Side-chain swaps in an antibody Fv against an esterase

The target was an esterase with this sequence: MCTTLIVPGLNGSDEGHWQRHWLLDDPQARLVDQDNWQCPVLEDWIDRLESALSAVESAYIVAHSLGCPLVANMASRASAAKIRGALLVAPAHLDRVEAMHPCIVRFGAFPQQPLAFPSLVVGSMNDPYMDPEELAQTATSWGSDLVNLGSVGHINIAAGFGRWPQGYALFDRLKSTAEKTATGSRLHGLPRIHGAHLQSDASVL

The starting Fv, numbered sequentially along each chain, was: VH: EVQLVESGGGLVQPGGSLRLSCAASGFTFSKYFMSWVRQAPGKGLEWVSLISGETDESYYADSVKGRFTISRDNSKNTLYLQMNSLRAEDTAVYYCARLPNGDISAAFEVWGQGTLVTVSS VL: DIQMTQSPSSLSASVGDRVTITCQASQDIFYGLNWYQQKPGKAPKLLIYDATTLHTGVPSRFSGSGSGTDFTFTISSLQPEDIATYYCQQNFGQTWTFGQGTKVEIK

Here is the predicted structure of the unmutated complex.
Amino acid sequence: MCTTLIVPGLNGSDEGHWQRHWLLDDPQARLVDQDNWQCPVLEDWIDRLESALSAVESAYIVAHSLGCPLVANMASRASAAKIRGALLVAPAHLDRVEAMHPCIVRFGAFPQQPLAFPSLVVGSMNDPYMDPEELAQTATSWGSDLVNLGSVGHINIAAGFGRWPQGYALFDRLKSTAEKTATGSRLHGLPRIHGAHLQSDASVL
Amino acid sequence: EVQLVESGGGLVQPGGSLRLSCAASGFTFSKYFMSWVRQAPGKGLEWVSLISGETDESYYADSVKGRFTISRDNSKNTLYLQMNSLRAEDTAVYYCARLPNGDISAAFEVWGQGTLVTVSS
Amino acid sequence: DIQMTQSPSSLSASVGDRVTITCQASQDIFYGLNWYQQKPGKAPKLLIYDATTLHTGVPSRFSGSGSGTDFTFTISSLQPEDIATYYCQQNFGQTWTFGQGTKVEIK
């Protein structure tokens, strides 16, 4: 059984959030805790994620919102070798976060490099932090599979995402893809490009 | 029960100073952005200032920048607004407001009942 | 600064009527708009945030729609307790601004 790291976004996923339910439901799930959820600094958030990765042999990641570009910033770091795969839910575009969030978010440029690990981006048609064109461009840049859930806002409590059973099924799909990839493609040294990344919009769960 | 109770309003002369307080209860105060919003008599709402929970990052409307200072004491669950160089146009009911603690952060979710500041000679 | 223009400034309607208030932003604010209700002599109350999301405990007869520059607030069936002034507020810019308000009365 592989550890699952839960990576929240801004304000740290309050009680009732699907990530909090995930921590209760999955004994392998562990929170990546941050000192400053409200006015985050990228380097501090990276340090905490790397510290969590250093405590395990390998991990899957389940990230939401601002947590998604945090995970994407891991792509060039040595610790990314410990990431078996990432479920990237409702990634927040940094321009939108900086415009709509009450304090300065010090995350720099939105990351656009391919990820070094299998990934599944789960998005929405009406997310205030990521429009559909930006979402498609993000998934392409990261080399991620993409599932669009329709008009589900930011995939948070306010959008009706308390306990989220479909999220567990999407995660199982990611893990299955990552396990097949791990047996076949570890020798490349480049971001993985495999059959899971050939999926079209029609491969929605 | 979540409550916000403002105090410290009153009559003050132009150029004077006043400090408002907002006592918070029923929630973990340090986790929330807090704000001041004011409403001149018979007029609409105007945002005044905002402060983060733990890091004391503060922001101000242009109309009050340099004259007002927002602060908080998390050990006392209290928000403050120090108002200096007061002008007649600062006359208003001042509301204390709490922003949500979640991944949506820029709305005034909880409001106090307000405290009246009158700036008049 | 982002200016928020509400229409109408006041309206009068019967119980059970559908009421619509509009709010226009001076620039694209995406979904960065909230709606508040203020009853006479009371503090405002958040109804809708991020343009369309109903705040916890708010009756389902209230709704919001729109994005970009044009936003609509709707009361599907006006009730006597809905007599209030309604404000939109943008949270997108560096300084937050409110619309001038819309006073809703029962005919």
């Amino acid at each position: 059984m592989c550890t699952t790291l839960i990576v929240p976004g801004l304000n740290g996923s309050d009680e009732g959030h699907w990530q909090r339910h995930w921590l209760l439901d999955d004994p392998q799930a562990r929170l990546v805790d941050q000192d400053n959820w409200q006015c985050p600094v990228l380097e501090d958030w990276i340090d905490r994620l790397e510290s969590a990765l250093s405590a395990v042999e390998s991990a899957y990641i389940v990230a939401h919102s601002l947590g998604c570009p945090l995970v994407a910033n891991m792509a060039s770091r040595a610790s990314a070798a410990k990431i078996r795969g990432a479920l990237l839910v409702a990634p927040a575009h940094l321009d939108r976060v900086e415009a709509m969030h009450p304090c300065i978010v010090r995350f720099g440029a939105f990351p656009q490099q391919p990820l070094a690990f299998p990934s599944l981006v789960v998005g929405s048609m009406n997310d205030p932090y990521m429009d559909p064109e930006e979402l498609a461009q993000t998934a392409t840049s990261w080399g991620s599979d993409l599932v669009n859930l329709g008009s589900v806002g930011h995939i948070n409590i306010a959008a009706g995402f308390g306990r989220w059973p479909q999220g567990y099924a999407l995660f199982d799909r990611l893990k299955s893809t990552a396990e097949k990839t791990a047996t076949g493609s570890r020798l490349h040294g480049l971001p993985r490009i495999h059959g899971a990344h050939l999926q079209s919009d029609a491969s929605v769960l | 029960e979540v409550q916000l109770v403002e105090s410290g309003g009153g009559l003050v002369q132009p150029g004077g100073s006043l400090r408002l307080s907002c006592a918070a209860s029923g929630f973990t105060f340090s986790k929330y952005f807090m704000s001041w919003v004011r409403q001149a008599p018979g007029k609409g709402l105007e945002w005044v200032s905002l402060i983060s929970g733990e890091t004391d990052e503060s922001y101000y409307a242009d109309s009050v920048k340099g004259r007002f200072t927002i602060s908080r004491d998390n050990s006392k669950n209290t928000l403050y607004l120090q108002m200096n160089s007061l002008r007649a146009e600062d006359t208003a009911v001042y509301y204390c407001a709490r922003l949500p603690n979640g991944d949506i952060s820029a709305a005034f979710e909880v409001w106090g009942q307000g405290t009246l500041v009158t700036v008049s000679s | 600064d982002i200016q928020m223009t509400q229409s109408p400034s006041s309206l009068s309607a019967s119980v059970g009527d559908r009421v619509t208030i509009t709010c226009q932003a001076s620039q694209d604010i995406f979904y960065g708009l909230n709606w508040y209700q203020q009853k006479p002599g009371k503090a405002p109350k958040l109804l809708i945030y991020d343009a369309t999301t109903l705040h916890t405990g708010v009756p389902s007869r209230f709704s919001g729609s729109g994005s970009g520059t044009d936003f609509t607030f709707t009361i599907s069936s006006l009730q006597p307790e809905d007599i209030a002034t309604y404000y939109c507020q943008q949270n997108f810019g560096q300084t937050w601004t409110f619309g001038q308000g819309t006073k809703v009365e029962i005919k």

All structures and binding effects described here came from computational prediction, and none was measured.

The first trial made two swaps in CDR-H3, heavy S105D and heavy A106D. The serine had lightly touched target N11, H101 and P102, and the alanine had grazed target M100 and P102. Predicted affinity decreased relative to the starting design, which remained the baseline. The variant could not be placed reliably on the target. Carboxylates are costly to strip of water beside methionine and proline, which may explain the loss, though neither swap was tested alone.

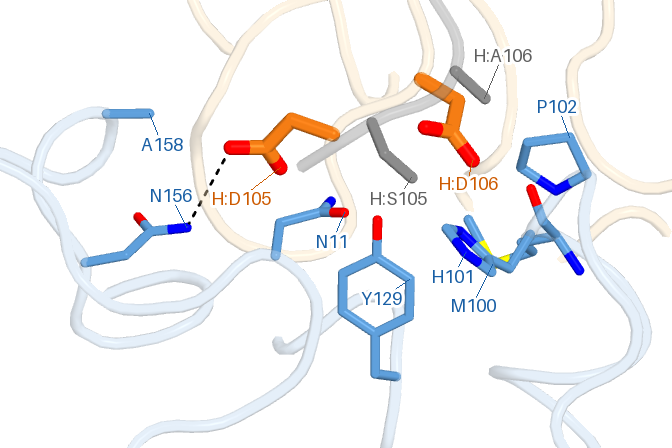
Heavy S105D and A106D near target N11, M100, H101 and P102, with old side chains in gray, new ones in orange and target residues in blue. The close-ups each come from a single predicted structure, whose polar contacts are dashed; some don't hold up in repeat predictions, and the text doesn't count them.

Next came heavy K31Q in CDR-H1, where the lysine's backbone had formed a hydrogen bond to target Q38. The modelled interface deteriorated, and the binding pose became uncertain. Glutamine offers the same backbone groups as lysine, so that contact did not explain the result.

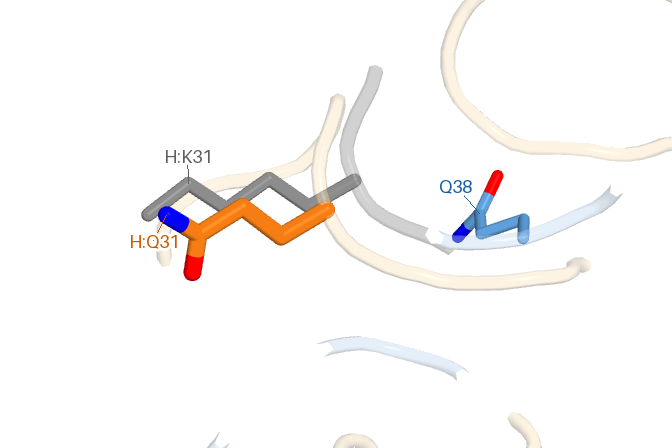
Heavy K31Q beside target Q38.

The third trial combined heavy G53L in CDR-H2 with heavy L99W in CDR-H3. The glycine had hydrogen-bonded through its backbone to target Q38, while the leucine had just reached target P102. Predicted affinity decreased sharply, and no dependable pose emerged. Both swaps added bulk, so crowding was a plausible cause, but it could have arisen at either site.

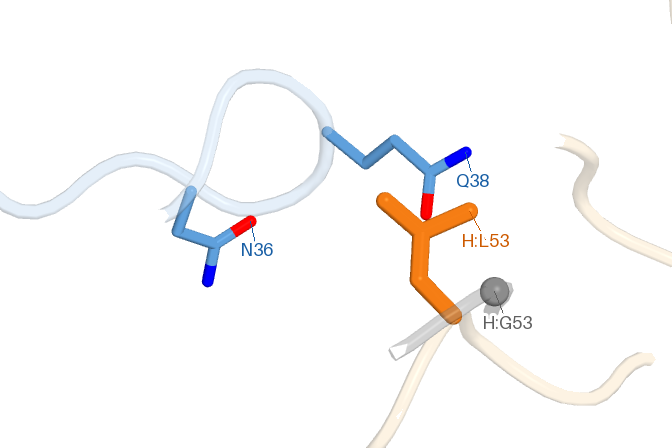
Heavy G53L, laid onto the baseline pose, near target N36 and Q38.

In CDR-L1, light F30V replaced a phenylalanine that had rested against target R96. The modelled interface deteriorated. With no trustworthy pose, the valine's contacts were unknown, but its side chain may have been too short to cover the nonpolar stretch of the arginine.

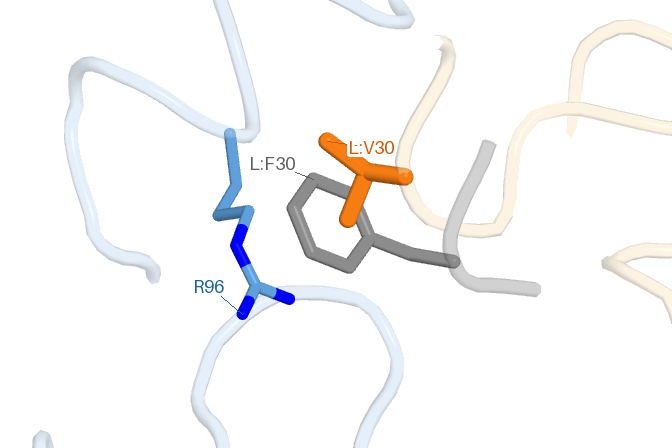
Light F30V beside target R96.

Heavy S30L changed a CDR-H1 serine that had only skimmed target Q38. Predicted affinity stayed about the same, and the baseline kept its serine. The leucine made equally faint contact with that glutamine, suggesting a rim position where extra hydrophobic surface had little to meet.

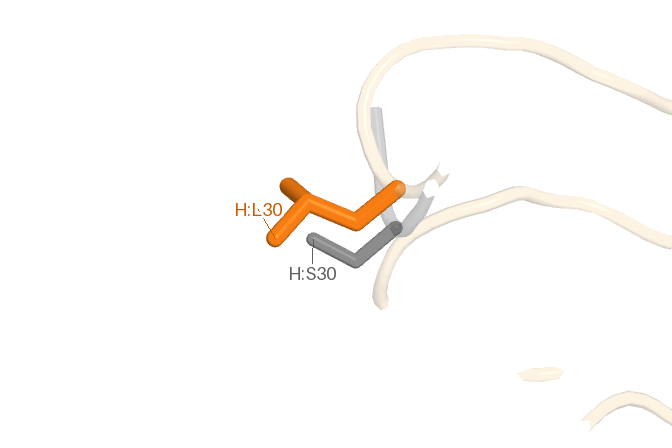
Heavy S30L, with no target residue close enough to be drawn.

The sixth trial, heavy S105Y, returned to the CDR-H3 serine lying loosely against target N11, H101 and P102. The modelled interface deteriorated severely, leaving no credible placement for the Fv. The space around this serine was probably too small for an aromatic ring. A residue that makes little contact does not necessarily have much room to grow.

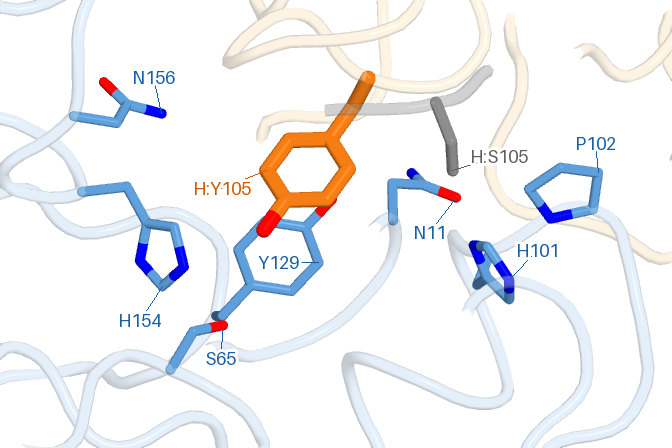
Heavy S105Y, laid onto the baseline pose, among target N11, H101, P102, Y129 and H154.

Light Q94R altered a CDR-L3 glutamine that had made no consistent contact with the target. Predicted affinity increased greatly, and this variant became the baseline. The arginine formed a salt bridge with target E98, hydrogen-bonded to the backbone of target E98, H101 and C103, and lay against target C103 and I104. Elsewhere, heavy S105 gained a hydrogen bond to target Y129, while heavy I104 lost its packing against that tyrosine. Arginine probably suited the site because its long stem could lie along the loop while its charged tip engaged both a carboxylate and backbone carbonyls.

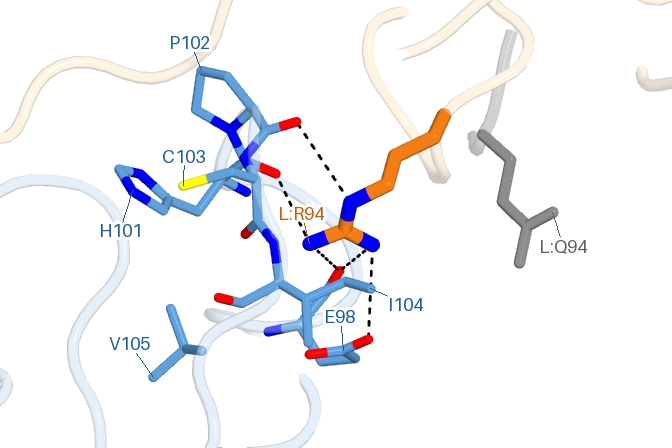
Light Q94R with target E98, H101, C103 and I104.

The following swap was heavy E57S in CDR-H2. In the baseline, the glutamate leaned against target C39 and formed a salt bridge with target R106. A large decrease in predicted affinity followed, and the pose could no longer be assigned with confidence. Serine has neither the charge to pair with arginine nor the reach of glutamate, so it likely gave up both interactions.

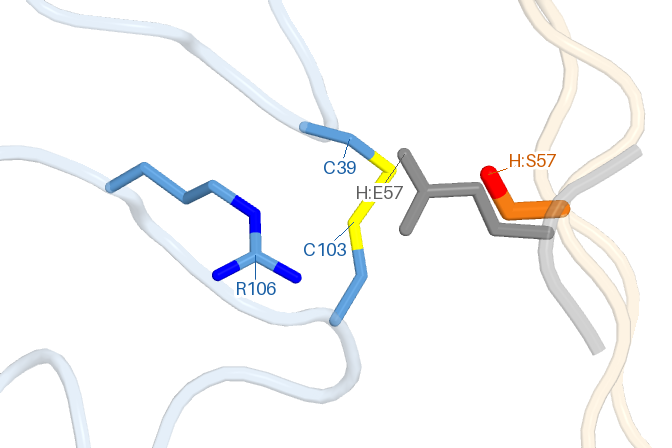
Heavy E57S near target C39, C103 and R106.

Heavy G53H changed, this time alone, the CDR-H2 glycine whose backbone bonded to target Q38. The modelled interface deteriorated badly and yielded no reliable pose. Together with the earlier leucine variant, this suggested that the position could not accept a bulky side chain, either because the target lay too close or because the loop needed a backbone shape that favors glycine.

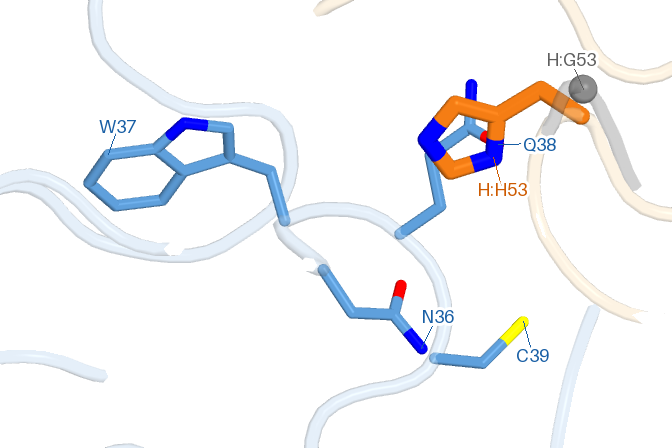
Heavy G53H, laid onto the baseline pose, near target N36, W37, Q38 and C39.

The tenth trial made light F30I, again replacing the ring that lay against target R96. The modelled interface held roughly steady, and phenylalanine stayed in the baseline. Isoleucine made only glancing contact with the arginine, so an aromatic ring was apparently not essential. Its extra carbon may explain why it fared better than valine, although the two were tested on different baselines.

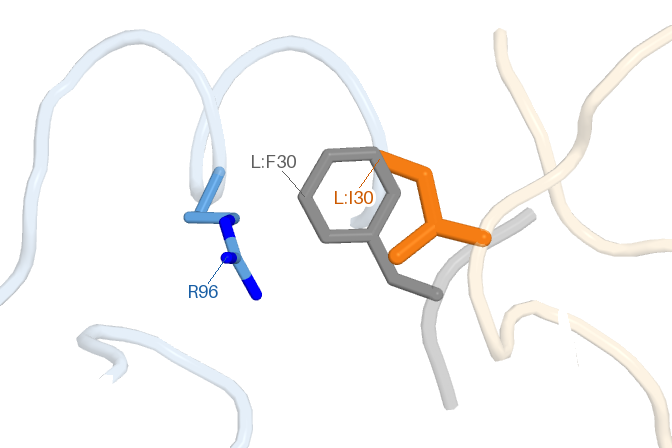
Light F30I beside target R96.

Back in CDR-H2, heavy S52I replaced a serine that had brushed target Q38 and C39. Predicted affinity decreased steeply, and the Fv had no well-defined position on the target. A larger, branched side chain next to heavy G53 may have prevented the loop's close approach, or the loop may have needed the serine hydroxyl to hold its shape.

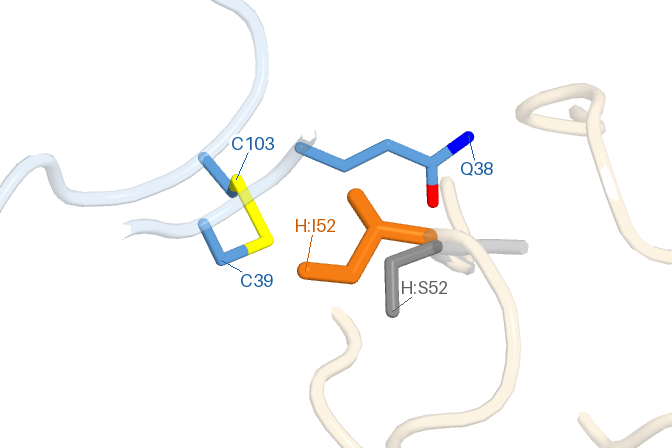
Heavy S52I, laid onto the baseline pose, near target Q38, C39 and C103.

The next trial paired light Y49W with the reversion light R94Q. The framework tyrosine had marginal contact with target A158, and the arginine had engaged target E98, H101, C103 and I104. The modelled interface deteriorated, so neither swap was kept. Tryptophan settled against target A158 and heavy I104 regained its packing with target Y129, but the glutamine found no lasting partner. Given the earlier effect of light Q94R alone, losing the arginine was the likely cause, and the tryptophan's own effect remained unknown.

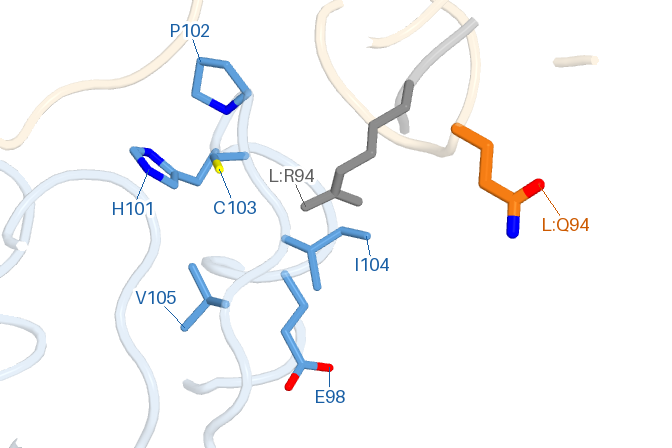
Light R94Q with target E98, H101, C103 and I104.

Heavy S105T and light F92Y were then made together. The CDR-H3 serine had hydrogen-bonded to target Y129, and the CDR-L3 phenylalanine had sat against target A99. Predicted affinity increased, and both swaps entered the baseline. The threonine nestled against target M100 and Y129, the tyrosine covered target A99 and M100, and light F30 picked up contact with target D131. These small additions, a methyl and a hydroxyl, may have tightened the fit around the methionine without causing crowding, but their effects could not be separated.

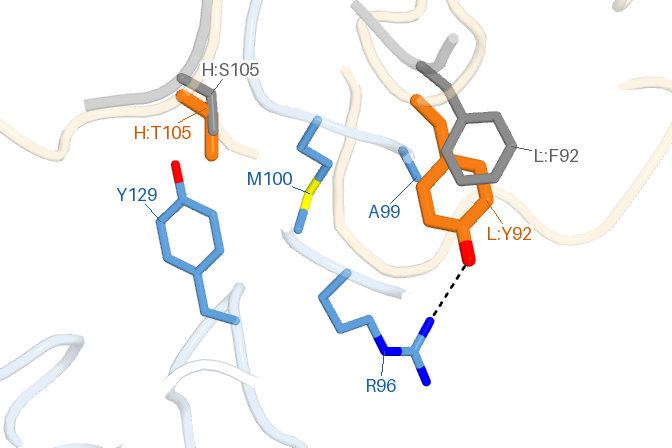
Heavy S105T and light F92Y with target R96, A99, M100 and Y129.

In CDR-H1, heavy Y32K exchanged a tyrosine at the fringe of target Q38 for lysine. The result was a decrease in predicted affinity. Lysine touched the glutamine just as lightly, while heavy T105 lost contact with target M100. The ring may therefore have helped to support CDR-H3, an indirect role that its own target contact would not reveal.

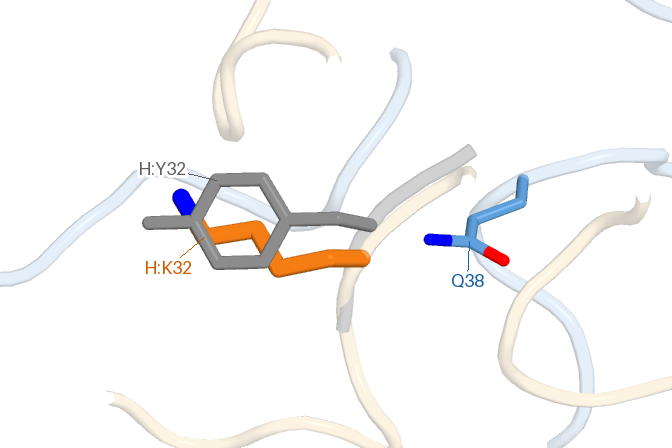
Heavy Y32K beside target Q38.

The fifteenth trial joined heavy T55Q in CDR-H2 with light W96H in CDR-L3. The threonine had rested on target N36 and the tryptophan on target P102. The modelled interface deteriorated greatly, and no convincing pose was found. Histidine offers proline a smaller, more polar face than tryptophan does, and glutamine may have fitted poorly in the compact heavy loop. Either swap, or both, could have been responsible.

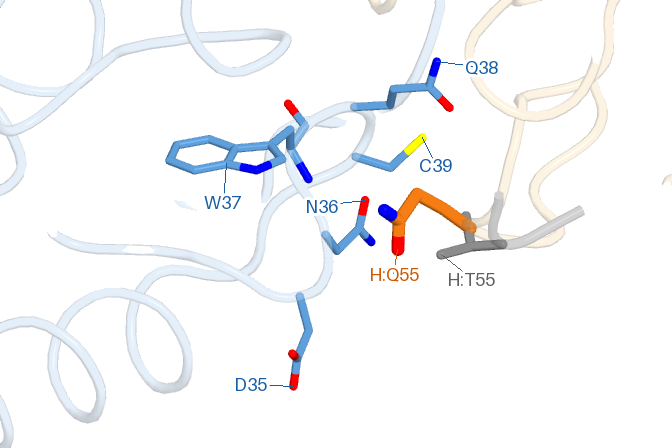
Heavy T55Q, laid onto the baseline pose, near target D35, N36, W37 and Q38.

Light G93K added a side chain to a CDR-L3 position that had scarcely reached target A99. The modelled interface improved, and the swap joined the baseline. The lysine lay along target E98, and its backbone hydrogen-bonded to the backbone of target A99, a residue that light F30 now also touched. Heavy I104 gained packing and a backbone hydrogen bond with target Y129. Meanwhile, heavy D103 lost its backbone bond to target Y129 and its contact with target H154, and heavy T105 drew away from target M100. The gain plausibly came from seating CDR-L3 more closely on the target helix. Positive charge near the glutamate may have helped, although the lysine formed no salt bridge.

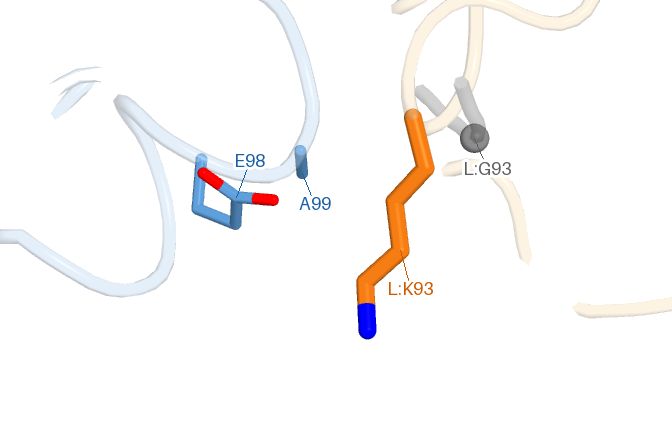
Light G93K with target E98 and A99.

The best design overall carried heavy S105T and light F92Y, G93K and Q94R. Its predicted affinity had increased greatly over the start, and its interface was modelled with confidence.

Its sequence was: VH: EVQLVESGGGLVQPGGSLRLSCAASGFTFSKYFMSWVRQAPGKGLEWVSLISGETDESYYADSVKGRFTISRDNSKNTLYLQMNSLRAEDTAVYYCARLPNGDITAAFEVWGQGTLVTVSS VL: DIQMTQSPSSLSASVGDRVTITCQASQDIFYGLNWYQQKPGKAPKLLIYDATTLHTGVPSRFSGSGSGTDFTFTISSLQPEDIATYYCQQNYKRTWTFGQGTKVEIK

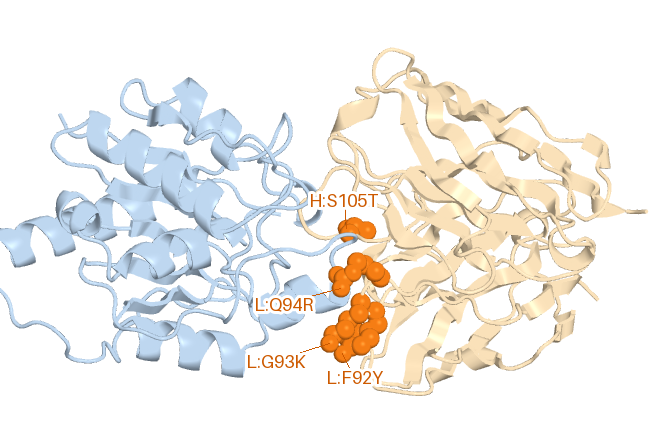
The whole final complex, with the target in pale blue, the binder in pale orange and the side chains that differ from the start as orange spheres.

Against this esterase, the predictions favored a CDR-L3 that engaged target E98 and A99 and the loop running on to target I104. The clearest preference was for arginine at light 94, which combined charge pairing, backbone hydrogen bonding and packing. Lysine was preferred to glycine at light 93, and tyrosine at light 92 and threonine at heavy 105 were favored as a pair. Beside target R96, light 30 suited a sizeable hydrophobic residue such as phenylalanine or isoleucine.

On the heavy chain, the predictions favored glutamate at 57, opposite target R106, and small residues at 52 and 53, near the backbone bonds that heavy K31, G53 and E54 made to target Q38. Heavy F33, L50, Y59, L99 and A106 supplied largely nonpolar cover for target P102 and C103, while heavy N101, D103 and I104 reached target D14, N156 and Y129 respectively, though none of these was swapped alone.

The models disfavored bulky side chains at heavy 52, 53 and 105, paired acids at heavy 105 and 106, valine at light 30, and loss of the charged partners for target E98 and R106. They also supported keeping heavy K31 and Y32 and, less certainly, heavy T55 and light W96.